The binder covers a largely hydrophobic patch on the helices of its target, a bacterial putative DNA-binding protein of the UPF0251 family, together with the edge of a neighboring strand.

Target sequence: MPRPKLKRFIQMEPKYSVYAPKGAGKIKDEVLMDLDEVETLRLVFGEGLDQDKAARKLGVSRQTVGRTVDIAGKKLADFLVNGKLLKIRTDGNYEFVNKDSIKESDK

Starting minibinder, 78 residues: EDEEEKKDLTKFIKLVIKFIVKVIEYGKGDIDIYDLFLKFIAKNTGISIEELKKMSPKDLAKAVEAAFKKRPFEPVEE

Here is the predicted structure of the unmutated complex.
């Protein structure tokens, strides 16, 4: 197996990993979104960071941020427009942090 | 209502609203997604697609919020 992915810093800690249209019956289709996809959207659209600054906070390239925004955006559209189940996967190599917990104490 | 659930859902809804507004304002992403978002908002607000295209980002965000009040989504357990 290749090396594990580098650790990603996630500021948003979701309480729920699944979202659905309210009052919907049994939903057959699902959209899978990774935590780094959600965090990327949060940094770029939630905080309004440009892609370079978001990339630095995520520990990835600017090109990766751009690609991730496109993929995650299409997943959100599919979820909302087509009434699918949105499942957020939490099984990646992530570390949850607050804004204040990104600190100089790490070497 | 459950305060913890409402806070988490509110943050996610705000993120999604900001994303939709940016897609419509700048035409980013797939042309089909742009059209789908406009149709979704129009269907759930009664505002015409032509009027939505003329809205400021601030007014468009209000329209998206209104659409989500009509067709909300909620967290669920697996």
């Amino acid at each position: 197996m290749p090396r594990p992915k580098l650790k990603r810093f996630i500021q948003m800690e979701p309480k729920y990993s699944v979202y659905a249209p309210k009052g919907a019956g049994k939903i057959k289709d699902e959209v899978l979104m990774d935590l780094d996809e959600v965090e990327t959207l949060r940094l770029v659209f939630g905080e309004g960071l440009d892609q370079d600054k978001a990339a630095r906070k995520l520990g990835v390239s600017r090109q990766t941020v751009g690609r991730t925004v496109d993929i995650a955006g299409k997943k959100l559209a599919d979820f909302l427009v087509n009434g699918k189940l949105l499942k957020i996967r939490t099984d990646g190599n992530y570390e949850f942090v607050n804004k204040d917990s990104i600190k100089e104490s790490d070497k | 209502e459950d305060e913890e659930e409402k806070k988490d859902l509110t943050k996610f809804i705000k993120l999604v609203i900001k994303f939709i507004v940016k897609v419509i304002e700048y035409g980013k992403g797939d042309i089909d997604i742009y059209d789908l978002f406009l149709k979704f908002i129009a269907k759930n607000t009664g505002i015409s697609i032509e009027e939505l295209k003329k809205m400021s980002p601030k007014d468009l965000a209000k329209a998206v919020e209104a659409a989500f009040k009509k067709r909300p989504f909620e967290p669920v357990e697996e």

The binder's helices lie over target Leu41, Phe45, Leu76, Ala77 and Leu80, while its tail pairs with the backbone of target Val18, Ala20 and Lys22. All structures and outcomes here are a model's predictions, plausible but untested by experiment. Substitutions are always in the binder, and each round starts from the working design, the best so far.

## Round 1: Leu9, Lys22, Phe40

Problem: Binder Leu9 rests on target Tyr19 and binder Lys22 on target Phe45, while Phe40 grazes target Leu80. What follows from p.Leu9Ala, p.Lys22Val and p.Phe40Ala?

Solution: The variant ranks lower than the start, which stays. The model cannot place it reliably, so contacts cannot show which of the three smaller side chains is responsible.

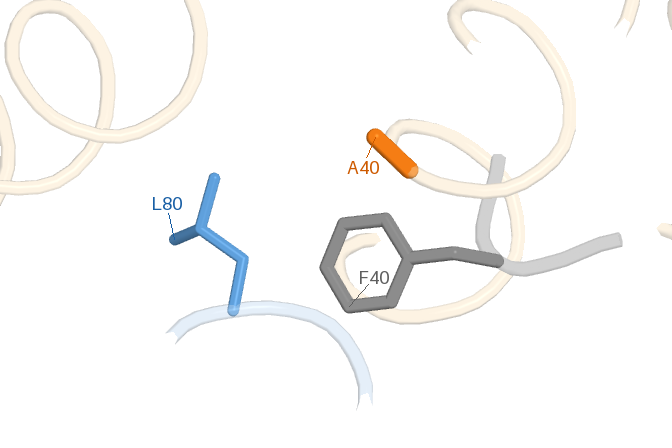
Binder p.Phe40Ala is overlaid on the earlier pose with target Leu80 (old side chain gray, new orange, target residues blue). Throughout, dashed lines are the polar contacts of just the one model drawn; the description keeps to bonds found in a majority of the models.

## Round 2: Phe12, Phe19

Problem: Binder Phe12 contacts target Tyr19 and Leu86, and Phe19 nestles among target Leu41, Phe45, Gly73 and Leu76. How do p.Phe12Asp and p.Phe19Thr fare?

Solution: Predicted binding is reduced, and no dependable complex emerges. Small polar groups probably cannot replace two rings on this oily surface.

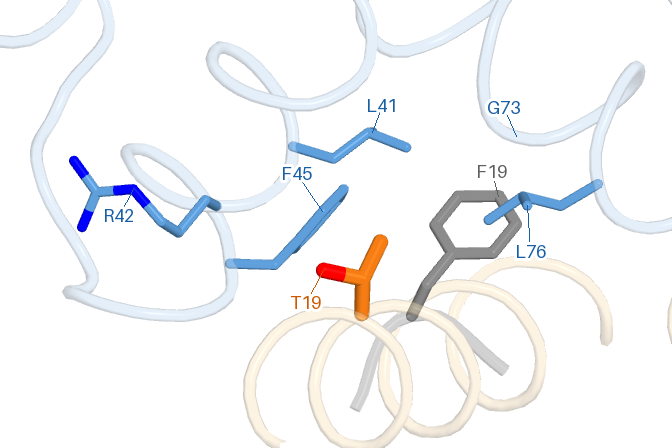
Binder p.Phe19Thr appears with target Leu41, Arg42, Phe45, Gly73 and Leu76.

## Round 3: Glu4, Phe19, Glu74

Problem: Binder Glu4 brushes target Lys15, Phe19 occupies its hydrophobic hollow, and Glu74 pairs with target Ala20 while touching target Lys22. What do p.Glu4Thr, p.Phe19Tyr and p.Glu74Asp do?

Solution: Computed binding goes down, with the binder's position uncertain. Burying tyrosine's hydroxyl may be costly, or aspartate may suit the strand poorly.

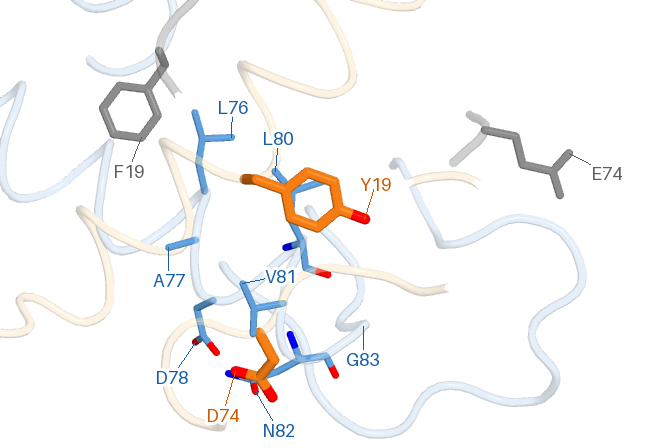
Binder p.Phe19Tyr and p.Glu74Asp are overlaid on the earlier pose, with target Leu76, Ala77 and Leu80.

## Round 4: Leu9, Val76, Glu78

Problem: Binder Leu9 lies against target Tyr19. In the tail, Val76 touches target Val18 and Ala20, and Glu78 skims target Lys87. Where do p.Leu9Ala, p.Val76Ile and p.Glu78Gln lead?

Solution: The variant ranks far higher and becomes the working design, carrying all three forward. Ala9 meets target Tyr16, Ile76 keeps valine's contacts and backbone hydrogen bond, and Gln78 brushes target Leu85. Binder Phe12 gains target Val38, Asp30 forms a salt bridge with target Lys74, and Phe73 trades target Tyr19 for Ala20. Binder Glu5 eases off target Tyr16, and Lys18 loses its hydrogen bond to target Gly46. Isoleucine may cover the strand better while alanine lets the first helix resettle, but neither effect is isolated, and alanine also featured in round 1.

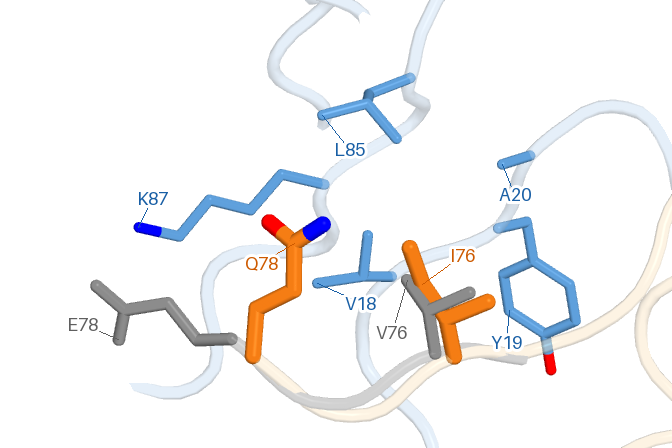
Binder p.Val76Ile and p.Glu78Gln appear with target Val18, Ala20, Leu85 and Lys87.

## Round 5: Ala9, Phe68

Problem: Binder Ala9 touches target Tyr16, and Phe68, in the fourth helix, covers target Leu80. What comes of p.Ala9Glu and p.Phe68Asp?

Solution: The pair is computed to be strongly unfavorable and yields no trustworthy placement. A carboxylate facing leucine would shed water without gaining a partner, which may explain some of the loss.

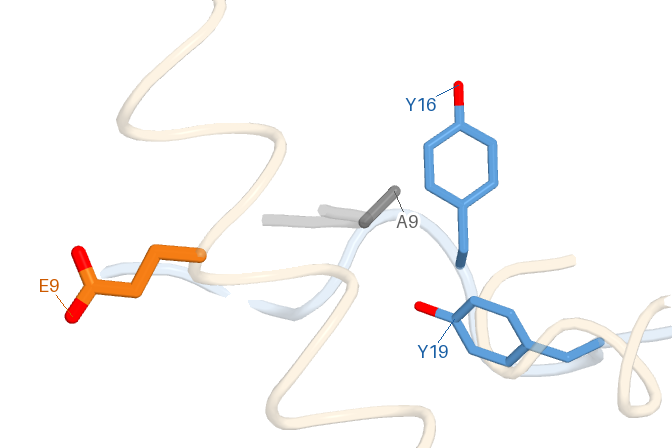
Binder p.Ala9Glu is overlaid on the earlier pose with target Tyr16 and Tyr19.

## Round 6: Glu5, Ile20

Problem: Binder Glu5 lightly touches target Lys15 and Tyr16, and Ile20 just reaches target Leu80. Do p.Glu5Trp and p.Ile20Ala matter?

Solution: This variant scores far below the working design. Trp5 settles on target Tyr16, Lys18 regains its bond to target Gly46, and Phe37 reaches target Leu80, while Ala20 makes no lasting contact. These gains do not explain the drop; alanine perhaps leaves a gap within the binder.

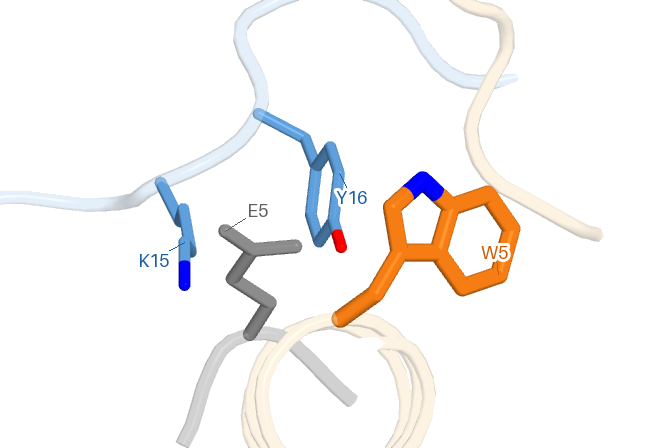
Binder p.Glu5Trp appears with target Lys15 and Tyr16.

## Round 7: Lys22, Leu36, Pro72

Problem: Binder Lys22 leans on target Phe45, Leu36 meets target Ala77 and Val81, and Pro72 shares a backbone hydrogen bond with target Lys22. What about p.Lys22Glu, p.Leu36Ile and p.Pro72Glu?

Solution: Predicted binding is greatly reduced. Both glutamates retain the old contacts, but Ile36 loses target Ala77. Binder Phe40 gains target Val81, and Arg71 bonds to the backbone of target Leu80. The contacts explain little, though losing proline may loosen the loop before the strand.

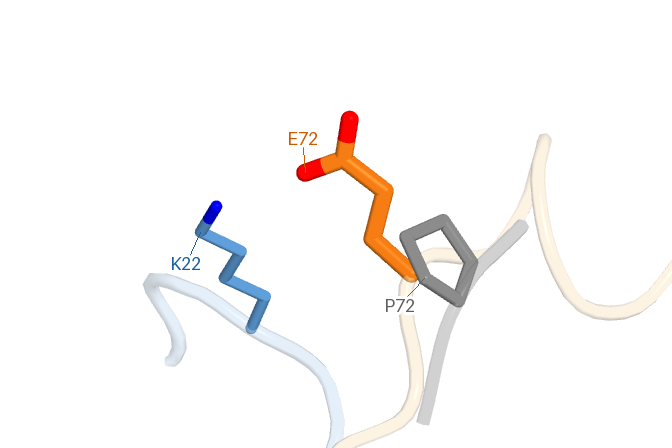
Binder p.Pro72Glu appears with target Lys22.

## Round 8: Val16, Ile33

Problem: Binder Val16 touches target Leu76, and Ile33, in the second helix, spans target Gly73, Lys74 and Ala77. How do p.Val16Ser and p.Ile33Val compare?

Solution: Computed binding goes down sharply, leaving no clear binding arrangement. Serine is polar and valine is shorter than isoleucine, so either could weaken hydrophobic packing against this target helix.

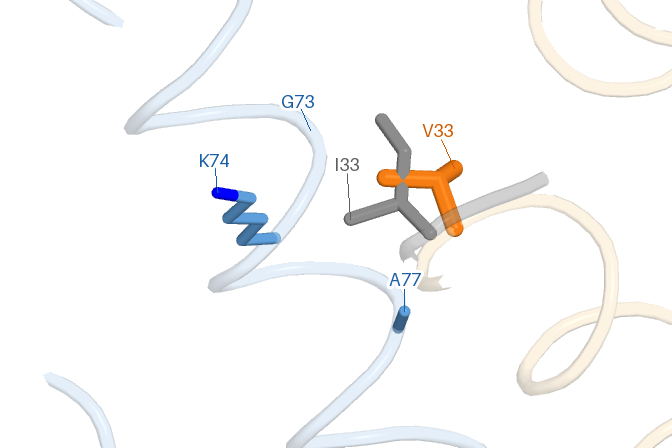
Binder p.Ile33Val appears with target Gly73, Lys74 and Ala77.

## Round 9: Ile13, Glu74, Pro75

Problem: Binder Ile13 contacts target Tyr19, Glu74 pairs with target Ala20, and Pro75 rests on target Tyr16 and Tyr19. What happens with p.Ile13Asp, p.Glu74Asp and p.Pro75Asp?

Solution: The design ranks far lower and cannot be placed with confidence. The aspartates plausibly disturb strand pairing and remove nonpolar cover from the target's tyrosines.

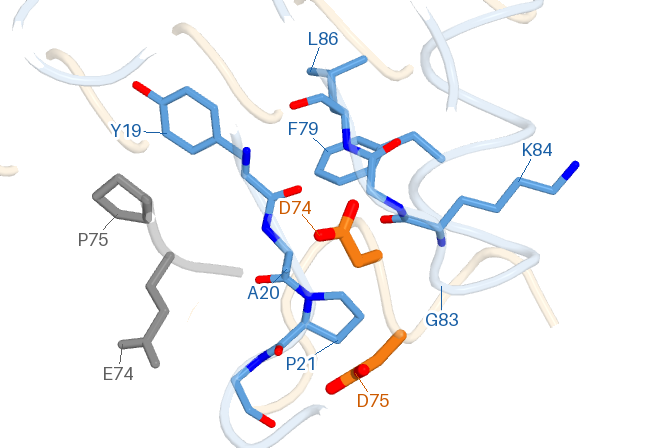
Binder p.Glu74Asp and p.Pro75Asp are overlaid on the earlier pose, with target Tyr19, Ala20, Pro21 and Lys22.

## Round 10: Phe12, Ile13

Problem: Binder Phe12 sits among target Tyr19, Val38, Leu86 and Ile88, with binder Ile13 sharing the tyrosine. What is the effect of p.Phe12Arg and p.Ile13Thr?

Solution: Together they are computed to be highly unfavorable, and the complex is unresolved. This hydrophobic cluster probably accommodates charge and polarity poorly, consistent with round 2.

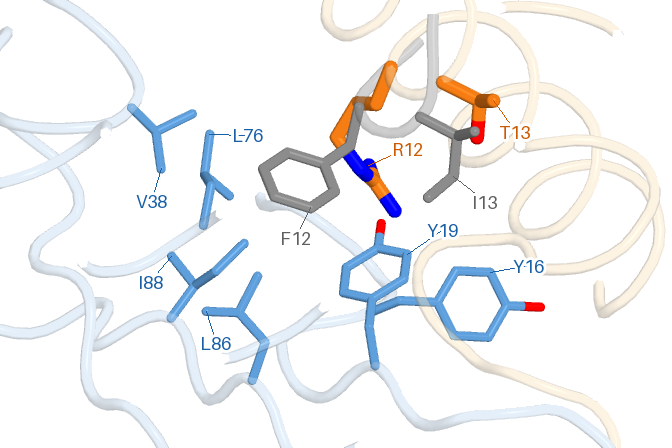
Binder p.Phe12Arg and p.Ile13Thr are overlaid on the earlier pose, with target Tyr19, Val38, Leu86 and Ile88.

## Round 11: Ile20, Asp35

Problem: Binder Ile20 grazes target Leu80, while Asp35 has no consistent target partner. Do p.Ile20Val and p.Asp35Glu matter?

Solution: Predicted binding is improved, and both enter the working design. Val20 still only grazes target Leu80 and Glu35 remains unengaged, but binder Val16 and Phe37 now press against that leucine. Valine may allow closer packing while keeping bulk that alanine lacks, or glutamate may steady the second helix.

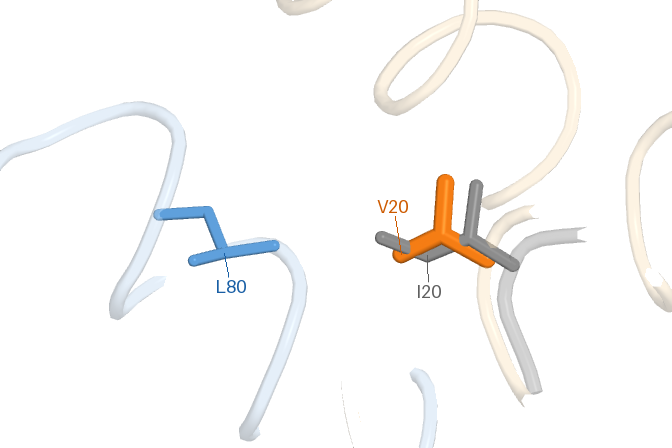
Binder p.Ile20Val appears with target Leu80.

## Round 12: Phe68, Glu74

Problem: Binder Phe68 covers target Leu80, and Glu74 runs along target Ala20 and Lys22. Where do p.Phe68Ser and p.Glu74Ile leave the design?

Solution: It scores far below the working design, without a reliable pose. As in round 5, losing the ring over the target's leucine is a plausible cause, though again it is not tested alone.

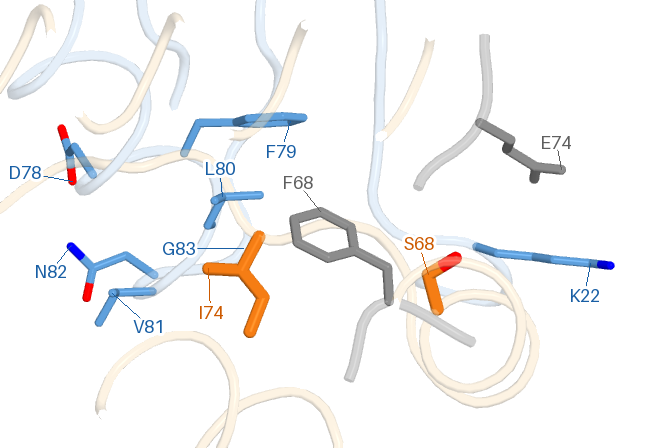
Binder p.Glu74Ile and p.Phe68Ser are overlaid on the earlier pose, with target Lys22, Phe79 and Leu80.

## Round 13: Lys28, Phe40, Ala63

Problem: Binder Phe40 lies on target Leu80, whereas binder Lys28 and Ala63 lack stable target contacts. What do p.Lys28Ile, p.Phe40Trp and p.Ala63Val bring?

Solution: Computed binding goes down steeply. The binder sits differently, with Ile28 brushing target Tyr16 and Tyr19, and neither Trp40 nor Val63 steadily engaged. The larger side chains may disrupt how the binder's helices fit together.

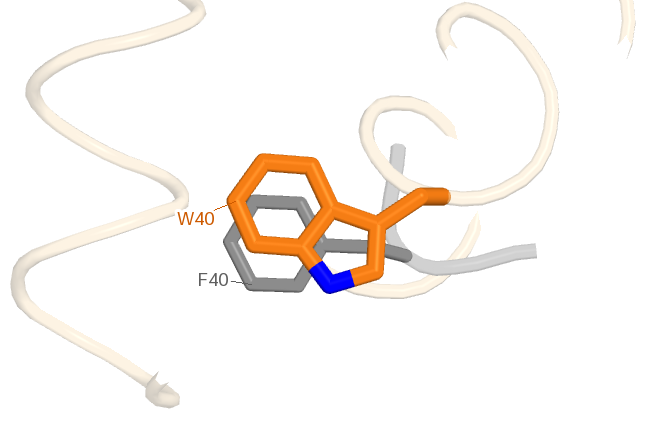
Binder p.Phe40Trp is shown with the old binder laid onto the new pose and no target residue near enough to draw.

## Round 14: Phe73, Glu74

Problem: Binder Phe73 fits among target Ala20, Pro21, Phe79 and Leu80, beside the strand-pairing binder Glu74. How do p.Phe73Tyr and p.Glu74Gln fare?

Solution: The variant ranks lower. Both residues keep their contacts, but binder Val16 loses target Leu80 and Arg71 loses its hydrogen bond to target Lys22. The added hydroxyl or the lost charge may shift nearby packing.

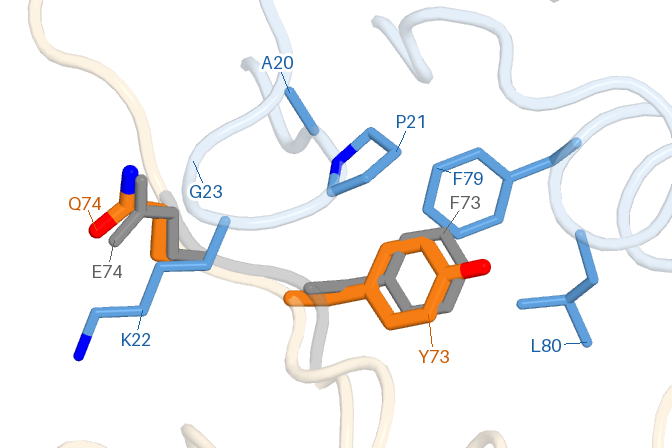
Binder p.Phe73Tyr and p.Glu74Gln appear with target Ala20, Pro21, Lys22, Phe79 and Leu80.

## Round 15: Arg71, Phe73, Gln78

Problem: Binder Arg71 touches target Pro21 and bonds to the backbone of target Lys22. Phe73 fills its pocket, and Gln78 skims target Ser17. What follows from p.Arg71Lys, p.Phe73His and p.Gln78Arg?

Solution: Predicted binding is much reduced, and no convincing complex forms. Lysine may not reproduce arginine's hydrogen bonding, and histidine may be too polar for the pocket.

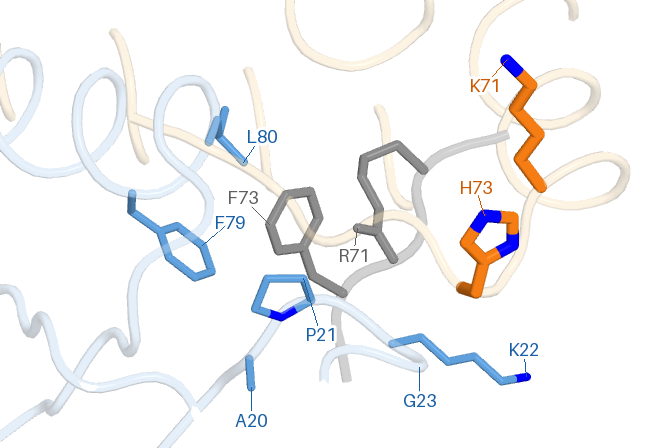
Binder p.Phe73His and p.Arg71Lys are overlaid on the earlier pose, with target Pro21, Lys22, Phe79 and Leu80.

## Round 16: Ala63, Arg71

Problem: Binder Ala63 has no regular target contact, while Arg71 holds target Pro21 and Lys22. What happens with p.Ala63Val and p.Arg71Gln?

Solution: The combination is computed to be very unfavorable, and its placement is doubtful. Valine could strain the fourth helix, or glutamine could fall short of the target backbone.

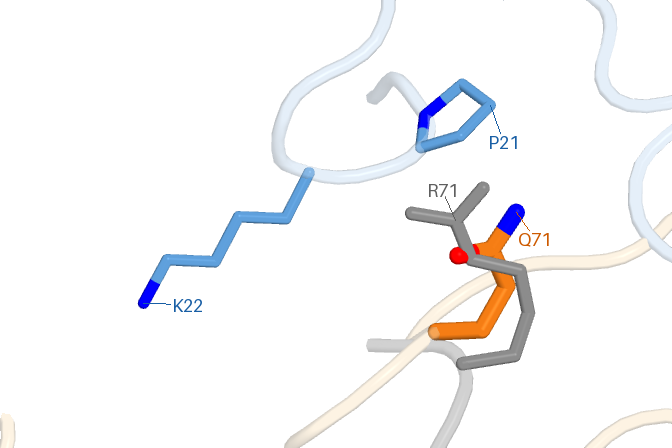
Binder p.Arg71Gln is overlaid on the earlier pose with target Pro21 and Lys22.

## Round 17: Ala61, Arg71

Problem: Binder Ala61 also lacks a steady target partner. What if p.Ala61Gln accompanies p.Arg71Gln, replacing the arginine on target Pro21 and Lys22?

Solution: The result scores far below the working design. Gln71 only brushes those two residues, and the hydrogen bond is gone. Arginine's reach probably matters, although every variant lacking it carries another substitution.

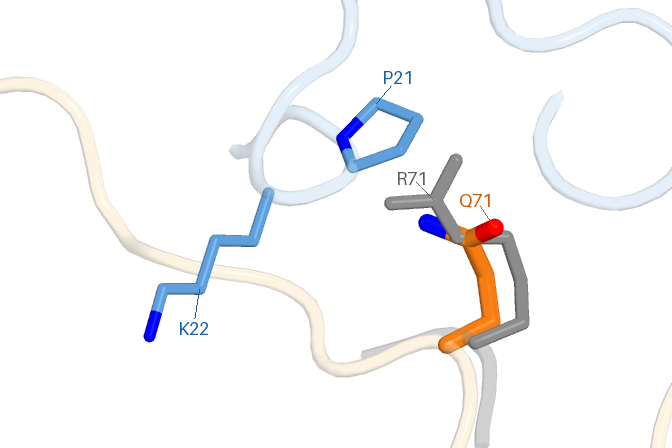
Binder p.Arg71Gln appears with target Pro21 and Lys22.

## What the target wants

The best design comes from round 11 and ranks far higher than the start, with a confidently predicted interface. It carries p.Leu9Ala, p.Ile20Val, p.Asp35Glu, p.Val76Ile and p.Glu78Gln.

Final sequence: EDEEEKKDATKFIKLVIKFVVKVIEYGKGDIDIYELFLKFIAKNTGISIEELKKMSPKDLAKAVEAAFKKRPFEPIEQ

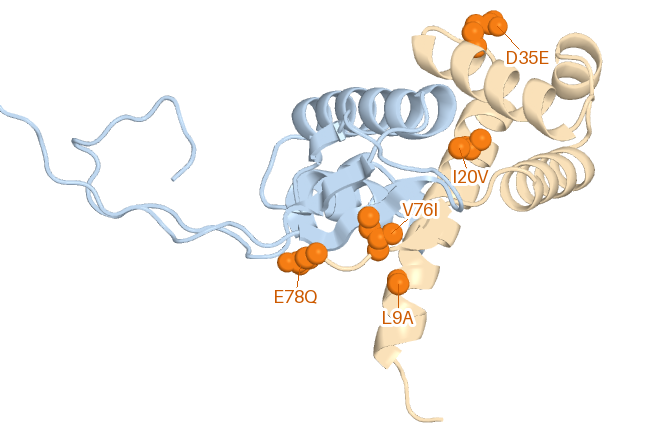
The final complex has the target in pale blue, the binder in pale orange, and side chains that differ from the start as orange spheres.

The predictions favor a continuous hydrophobic face. On the binder's first helix, that means aromatic Phe12 against target Tyr19, Val38, Leu86 and Ile88, aromatic Phe19 among target Leu41, Phe45 and Leu76, and aliphatic binder Ile13, Leu15 and Val16 between them. Binder Ile33 and Leu36 supply nonpolar bulk over target Ala77, while binder Phe37, Phe40, Phe68 and Phe73 surround target Leu80.

They also favor a tail that pairs with the target's backbone through binder Pro72, Glu74 and a branched hydrophobic residue at position 76, supported by the long hydrogen-bond donor Arg71. The predicted gains come from modest substitutions around this core. Since all substitutions are tried in groups, the cautions are inferences: avoid putting charged or polar groups in the hydrophobic face, replacing its phenylalanines, adding aspartate to the strand, or giving up binder Arg71.